Designing a minibinder for a Corynebacterium single-stranded DNA-binding protein

How can a small helical protein grip a surface of β-strands and loops where acidic, basic and aromatic side chains lie close together? Covering nonpolar groups is generally favorable, but charged and polar groups give up water when buried and need partners in return. That is the problem posed by this target, a single-stranded DNA-binding protein from Corynebacterium.

Target sequence: MIPFQHFTGRLVADPELRFTPSGKPVANFRIANSDSKKNDRGEWERKAQVFLSCTVWDDAEAVSNALHKGSEVVVEGKLVTREWDDKEGNKRSSMEVQVRHVFERIRDTQQQGTQGFGQQQAPQSSWSGGSVADSNEAPPF

Starting binder, 75 residues: GDDDFDDLDEFAALMIQFEAELNLLRAGDPDPIPRAERLLERMKEAAEKAGYEDIYEEYEDMFENLKEEVLEQLS

Folding the sequences together gives this model.
């Protein structure tokens, strides 16, 4: 039995809501997170990153309405691998989170005056998709 | 710079849209196929601008495999 786990991050774009032919809602989003450290040249370098596709069936409309690009969340769900064969017969795989619950960080927006102050200033480097690809750039958040 | 953020944001948004369509396909619904194909065309261009062509190719392969499976079930 795959255990439920918790994944912390920020939405990289607004969730996308769809309806099956039977009318059942489903929503998708992605969360990103990273750890960074300085390299030998004193430059900030991404040490590790999280870039996870999340699918929610239960409460999909509520999740899609409540969350947006930049929302800070903890996602409770099952991390699963999907596999397929490519055109050459090689096995390929990707990971996703099958969401049970999503918890959004509640912030006092009145006190700060600007949400995500550090995110808009890009305190480190630009985001890149290096979690699954050959990019060197930092995440956009 | 800021241009790098814009290119990544566009590709990420398309990925999420595409993944939403794939979930419908995995549920056995063939209706998303044309929409997913159009998203792949957009993703190819966005991936080239952002430098993520390898990710795009993985998504293309995954979709073609799933599309073939869904269409076979309808015959």
């Amino acid at each position: 039995m795959i255990p439920f786990q918790h994944f912390t991050g920020r939405l990289v774009a607004d969730p996308e809501l769809r309806f099956t032919p039977s009318g059942k809602p489903v929503a998708n989003f992605r969360i990103a997170n990273s750890d960074s450290k300085k390299n030998d040249r004193g430059e900030w370098e991404r040490k590790a990153q999280v870039f996870l596709s999340c699918t929610v069936w239960d409460d999909a409309e509520a999740v899609s309405n409540a969350l947006h690009k930049g929302s800070e969340v903890v996602v409770e769900g099952k991390l699963v691998t999907r596999e397929w064969d490519d055109k050459e017969g090689n096995k390929r795989s990707s990971m996703e989170v099958q969401v049970r619950h999503v918890f959004e960080r509640i912030r006092d927006t009145q006190q700060q005056g600007t949400q995500g102050f550090g995110q808009q200033q890009a305190p480190q480097s630009s985001w890149s998709g290096g979690s699954v690809a050959d990019s060197n750039e930092a995440p956009p958040f | 710079g800021d241009d790098d953020f814009d290119d990544l944001d566009e590709f990420a948004a398309l990925m999420i849209q595409f993944e939403a369509e794939l979930n419908l396909l995995r549920a056995g619904d063939p209706d998303p196929i044309p929409r997913a194909e159009r998203l792949l065309e957009r993703m190819k261009e966005a991936a080239e601008k952002a430098g993520y062509e390898d990710i795009y190719e993985e998504y293309e392969d995954m979709f073609e495999n799933l599309k073939e499976e869904v269409l076979e079930q309808l015959s």

Every structure and outcome here is a computed prediction, and none comes from an experiment. All mutations are in the binder, and each variant is made from, and compared with, the best design so far.

1. Q: Ile16 lies in helix 1, with unknown contacts because the starting binder cannot be placed reliably. Is the Ile16Thr variant predicted to be a weaker or stronger partner for the target? A: Stronger, it appears, and the mutation is kept. Thr16 rests against target Glu16 and Phe29. A smaller, more polar side chain may sit more comfortably beside the glutamate.

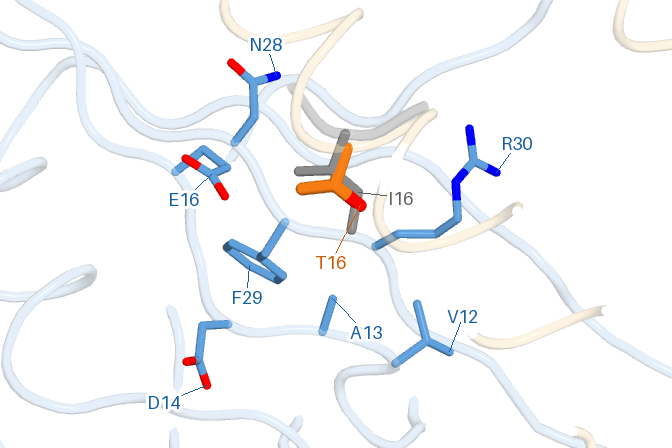
Ile16Thr, with the old side chain gray, the new one orange, and target residues including Glu16, Phe29 and Arg30 blue. In every panel, a dashed line is a polar contact in that particular model; only those that persist from model to model count as bonds in the text.

2. Q: Binder Ala20, in helix 1, lies against target Arg18 and Asn28. Good or bad for predicted binding: Ala20Gln? A: Very bad, so alanine stays. The variant has no dependable placement on the target, which suggests that glutamine is too large for the space.

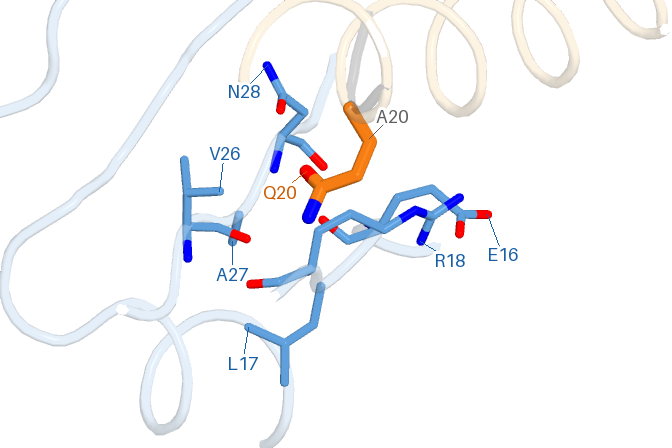
Ala20Gln laid onto the earlier design's pose, near target Arg18, Val26 and Asn28.

3. Q: Binder Gln17, in helix 1, touches target Glu16. Does Gln17Lys hurt or help modelled binding? A: It helps, and is carried forward. Lys17 keeps the contact and adds a salt bridge to the same glutamate. The charge pairing may be useful in this design, though that need not make it essential.

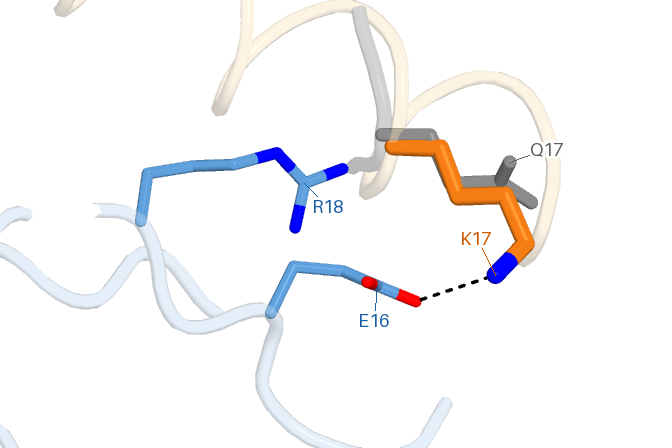
Gln17Lys with target Glu16 and Arg18.

4. Q: Binder Leu8, in helix 1, has no lasting target contact. Is Leu8Phe tolerated without loss of predicted affinity? A: Yes, and predicted affinity even improves, so it is kept. Phe8 meets target Val12, probably because the larger ring reaches nonpolar surface that leucine misses.

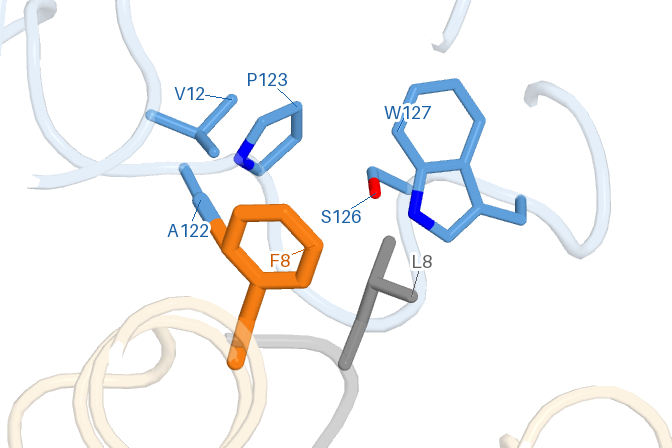
Leu8Phe with target Val12, Pro123 and Trp127.

5. Q: In binder helix 1, Asp3 and Asp4 make no consistent contact, while Asn23 hydrogen-bonds to target Thr55. Do Asp3Gln, Asp4Ala and Asn23Thr together disrupt the modelled association? A: No, they promote it, and all three are kept. Thr23 nestles against target Val26 and Trp57 and hydrogen-bonds to target Asn28, which binder Ala20 also gains as a contact. Threonine's methyl and hydroxyl seem suited to this mixed patch, but removing two negative charges may also contribute.

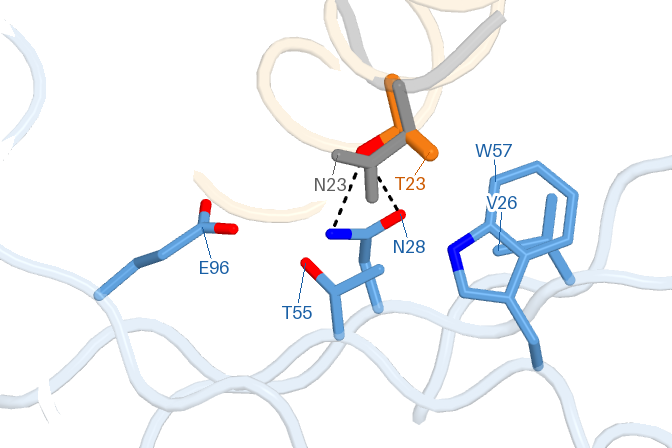
Asn23Thr among target Val26, Asn28, Thr55 and Trp57.

6. Q: Gly1, in the binder's opening loop, has no regular partner on the target. Is the Gly1Ser variant expected to bind more weakly or more strongly? A: Apparently neither, and the best design so far stands. Serine finds no partner either, which probably explains the tie.

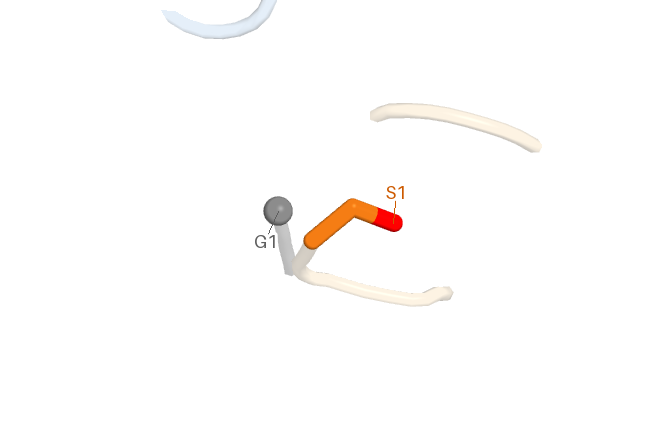
Gly1Ser, with the old binder laid onto the new pose and no target residue near enough to draw.

7. Q: In binder helix 1, Lys17 pairs with target Glu16, Glu19 forms a salt bridge with target Arg30 and a hydrogen bond with target Ser53, and Ala20 touches target Arg18 and Asn28. Asn65, in helix 3, touches target Trp84. Good or bad for computed binding: Lys17Gln, Glu19Asp, Ala20His and Asn65Ser? A: Very bad, and the set is dropped. Gln17 loses the salt bridge, while Asp19 and Ser65 keep the earlier contacts. His20 presses against target Glu16 through Arg18 and Val26 through Asn28, hydrogen-bonding to the Arg18 backbone and to Asn28. Salt bridges form elsewhere, but binder Thr16 leaves target Glu16 and binder Arg35 nears the like-charged target Arg18. Crowding by histidine is plausible, though not isolated.

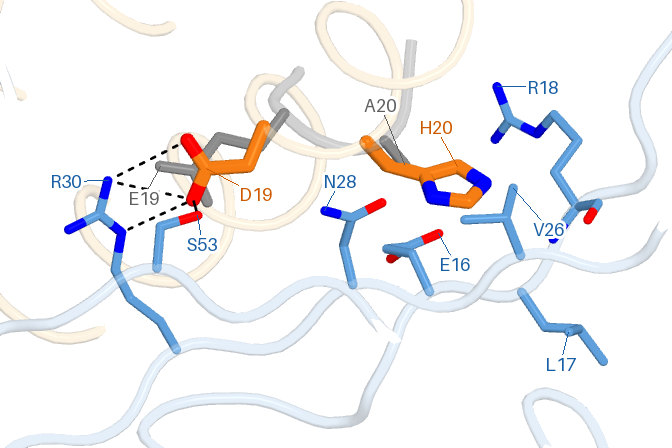
Ala20His and Glu19Asp with target Arg18, Asn28, Arg30 and Ser53.

8. Q: In binder helix 1, Ala12 touches target Val12, Ala20 touches target Arg18 and Asn28, and Arg26 lies against target Arg82. Glu58, in helix 3, rests on target Trp84. Do Ala12Val, Ala20Tyr, Arg26Trp and Glu58His hurt or help predicted binding? A: They hurt greatly, and none is kept. The binder can no longer be placed with confidence. Tyrosine's bulk at position 20 is a likely cause, although the other mutations may share the blame.

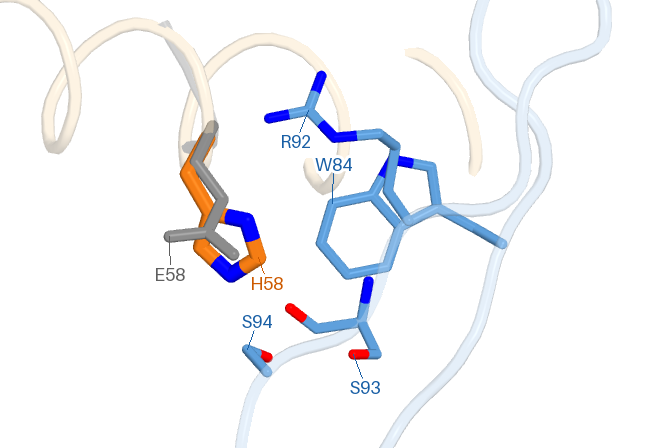
Glu58His laid onto the earlier design's pose, near target Trp84 and Arg92.

9. Q: In binder helix 1, Phe8 touches target Val12 and Phe51, Asp9 pairs with target Lys69, Lys17 pairs with target Glu16, and Ala27 grazes target Trp57. Are Phe8Tyr, Asp9Gly, Lys17Glu and Ala27Ser tolerated without loss of predicted affinity? A: No, it falls, and the set is discarded. Tyr8 holds only target Phe51, Gly9 and Ser27 have no stable contacts, and Glu17 faces the like-charged target Glu16. Binder Phe5 gains target Phe141, while binder Met15 loses target Phe51. Poorer charge matching and a helix-loosening glycine could both contribute.

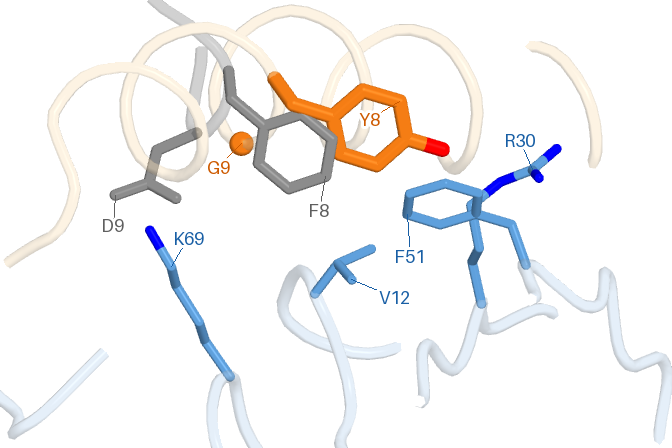
Phe8Tyr and Asp9Gly with target Val12, Phe51 and Lys69.

10. Q: Binder Arg26, in helix 1, lies against target Arg82 despite their shared positive charge. Does Arg26Val disrupt the predicted association? A: Yes, so arginine stays. Val26 still touches target Arg82 and binder Glu21 gains packing against target Arg18, but binder Glu19 loses its hydrogen bond to target Ser53. That loss, or valine's poorer fit to a helix, may outweigh the relief of repulsion.

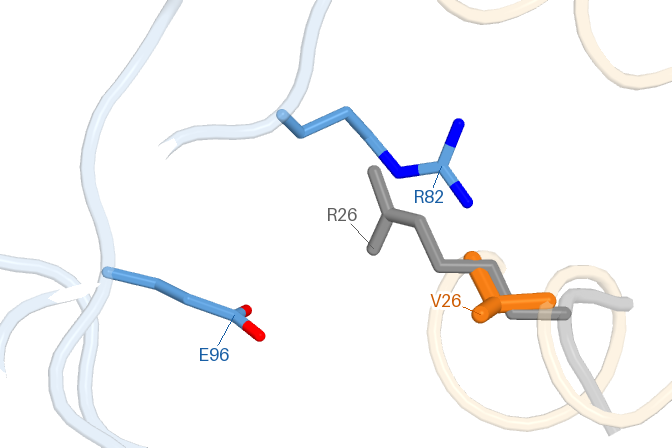
Arg26Val with target Arg82 and Glu96.

11. Q: In binder helix 1, Asp9 pairs with target Lys69, Ala12 touches target Val12, Met15 lies on target Arg30 and Phe51, and Glu19 engages target Arg30 and Ser53. Do Asp9Leu, Ala12Ile, Met15Ala and Glu19Leu make a weaker or stronger partner in the model? A: Far weaker, it appears, and none is carried forward. No reliable binding arrangement emerges. Removing two salt bridges and the methionine's packing probably costs too much, but the effects cannot be separated.

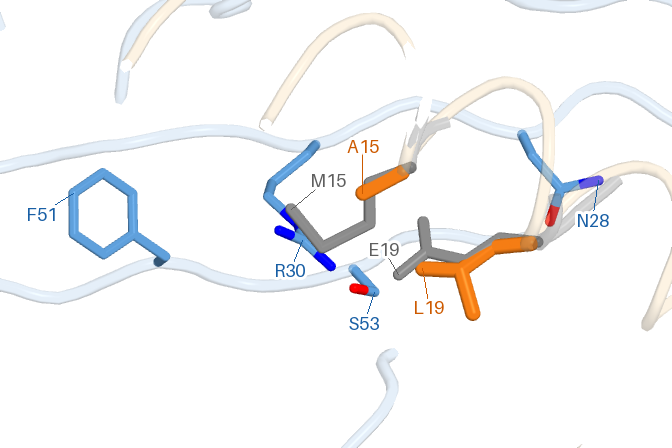
Glu19Leu and Met15Ala with target Arg30, Phe51 and Ser53.

12. Q: Binder Glu21, in helix 1, forms a salt bridge with target Arg18. Good or bad for modelled binding: Glu21Gln? A: Bad, and glutamate is retained. Gln21 only brushes that arginine, binder Ala20 loses contact with it, and binder Glu19 loses its hydrogen bond to target Ser53. Since glutamine is nearly the same size, the negative charge appears to be what matters.

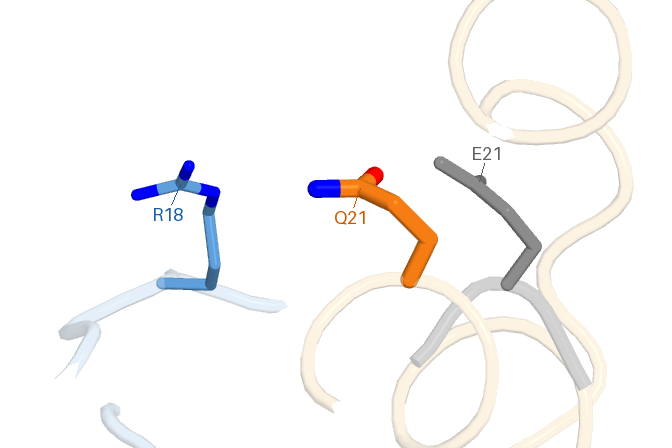
Glu21Gln beside target Arg18.

13. Q: Binder Ala20 in helix 1 touches target Arg18 and Asn28, Asp29 in a loop touches target Pro21, and Tyr59 in helix 3 hydrogen-bonds to target Arg30. Do Ala20Met, Asp29Gly and Tyr59Trp hurt or help computed binding? A: They hurt severely and are dropped. Met20 contacts the same target residues as histidine does, Gly29 loses the proline contact, and Trp59 scarcely reaches target Arg30. The binder shifts, bringing its Arg35 near target Arg18. Bulk at position 20 may again displace the helix, though the other losses could also count.

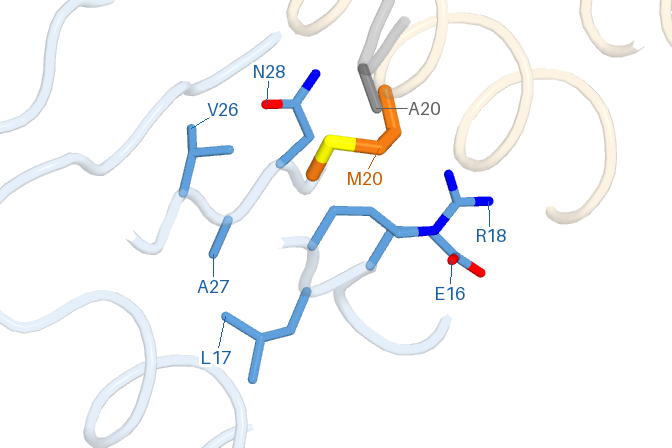
Ala20Met among target Glu16, Arg18, Val26 and Asn28.

14. Q: The binder's terminal Gly1 and Ser75, and Phe5 in helix 1, lack persistent contacts. Asp61, in helix 3, pairs with target Arg92 but also lies against the like-charged target Asp86. Are Gly1Ser, Phe5Arg, Asp61Ser and Ser75Gln tolerated without loss of predicted affinity? A: Yes, it even improves, and all four are kept. Ser61 touches and hydrogen-bonds to target Trp84, Arg5 grazes target Pro140, and both ends remain free. Trading repulsion for a tryptophan contact may explain the gain, but only Gly1Ser, which makes little difference by itself, has been tried alone.

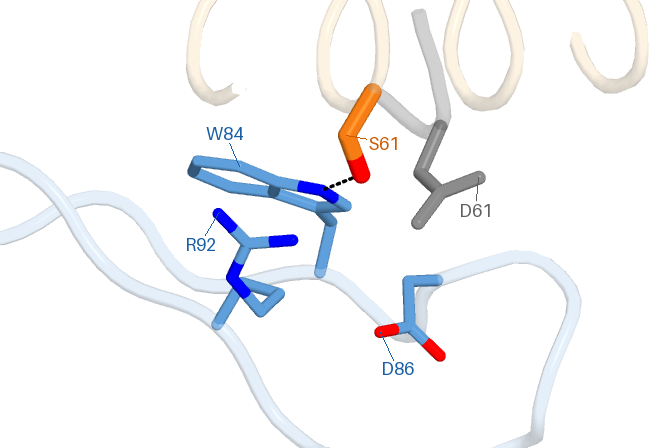
Asp61Ser with target Trp84, Asp86 and Arg92.

15. Q: Binder Lys17, in helix 1, touches target Glu16 and forms a salt bridge with it. Does Lys17Gln alone disrupt the modelled association? A: No, it is essentially unaffected, and lysine stays. Gln17 keeps the contact without the bridge. The advantage in variant 3 seems to depend on context, perhaps fading as other contacts accumulate.

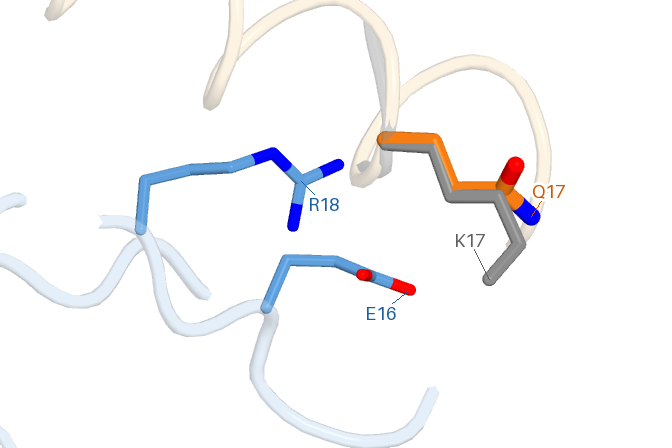
Lys17Gln with target Glu16 and Arg18.

16. Q: Binder Ile55, in helix 3, rests on target Phe51. Is the Ile55Arg variant predicted to be a weaker or stronger partner? A: Apparently neither, and isoleucine stays. Arg55 still touches the ring but approaches the like-charged target Arg30, while binder Glu57 gains a salt bridge with target Arg92. These effects may roughly cancel.

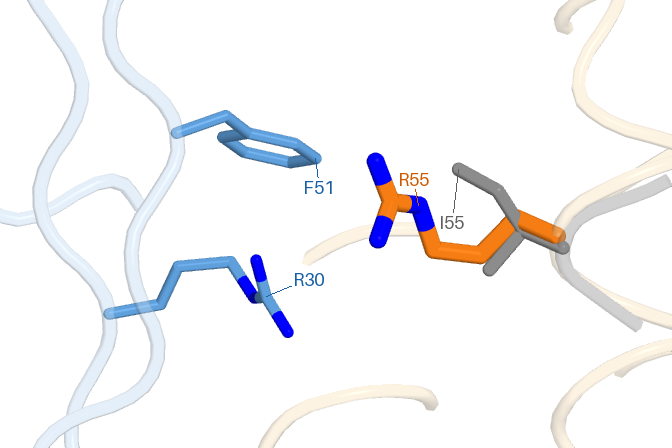
Ile55Arg with target Arg30 and Phe51.

The best design overall is variant 14, predicted to be a far better binder than the start, with a confidently modelled interface. It carries Gly1Ser, Asp3Gln, Asp4Ala, Phe5Arg, Leu8Phe, Ile16Thr, Gln17Lys, Asn23Thr, Asp61Ser and Ser75Gln.

Final sequence: SDQARDDFDEFAALMTKFEAELTLLRAGDPDPIPRAERLLERMKEAAEKAGYEDIYEEYESMFENLKEEVLEQLQ

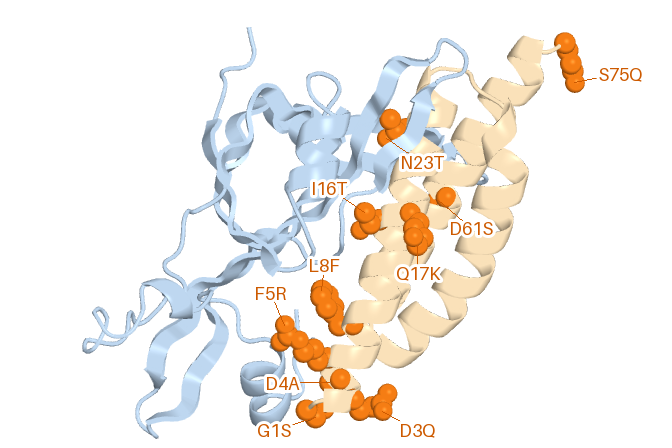
The final complex, with the target pale blue, the binder pale orange, and side chains that differ from the start as orange spheres.

What does this target want from a binder? The predictions favor an interface carried mainly by helix 1. Single mutations support phenylalanine at binder position 8, against target Val12, Phe51 and Phe141, threonine at 16, a small alanine at 20, and glutamate at 21 to pair with target Arg18. They also prefer arginine to valine at 26, despite the neighboring positive charge. With less certainty, grouped mutations support acidic residues at 9 and 19 facing target Lys69 and Arg30, methionine at 15, and threonine at 23.

Helix 3 adds a patch around target Trp84 through binder Glu58, Ser61, Met62 and Asn65, where a small, neutral, polar residue seems to suit position 61. Binder Tyr59 supplies a hydrogen bond to target Arg30. In the final design, position 17 accepts lysine or glutamine, and 55 accepts isoleucine or arginine.

The predictions argue against stripping away the acidic partners of target Arg18, Arg30 and Lys69, and most consistently against enlarging binder Ala20. Every variant with a bigger residue there is predicted to bind far worse, even when it touches more of the target.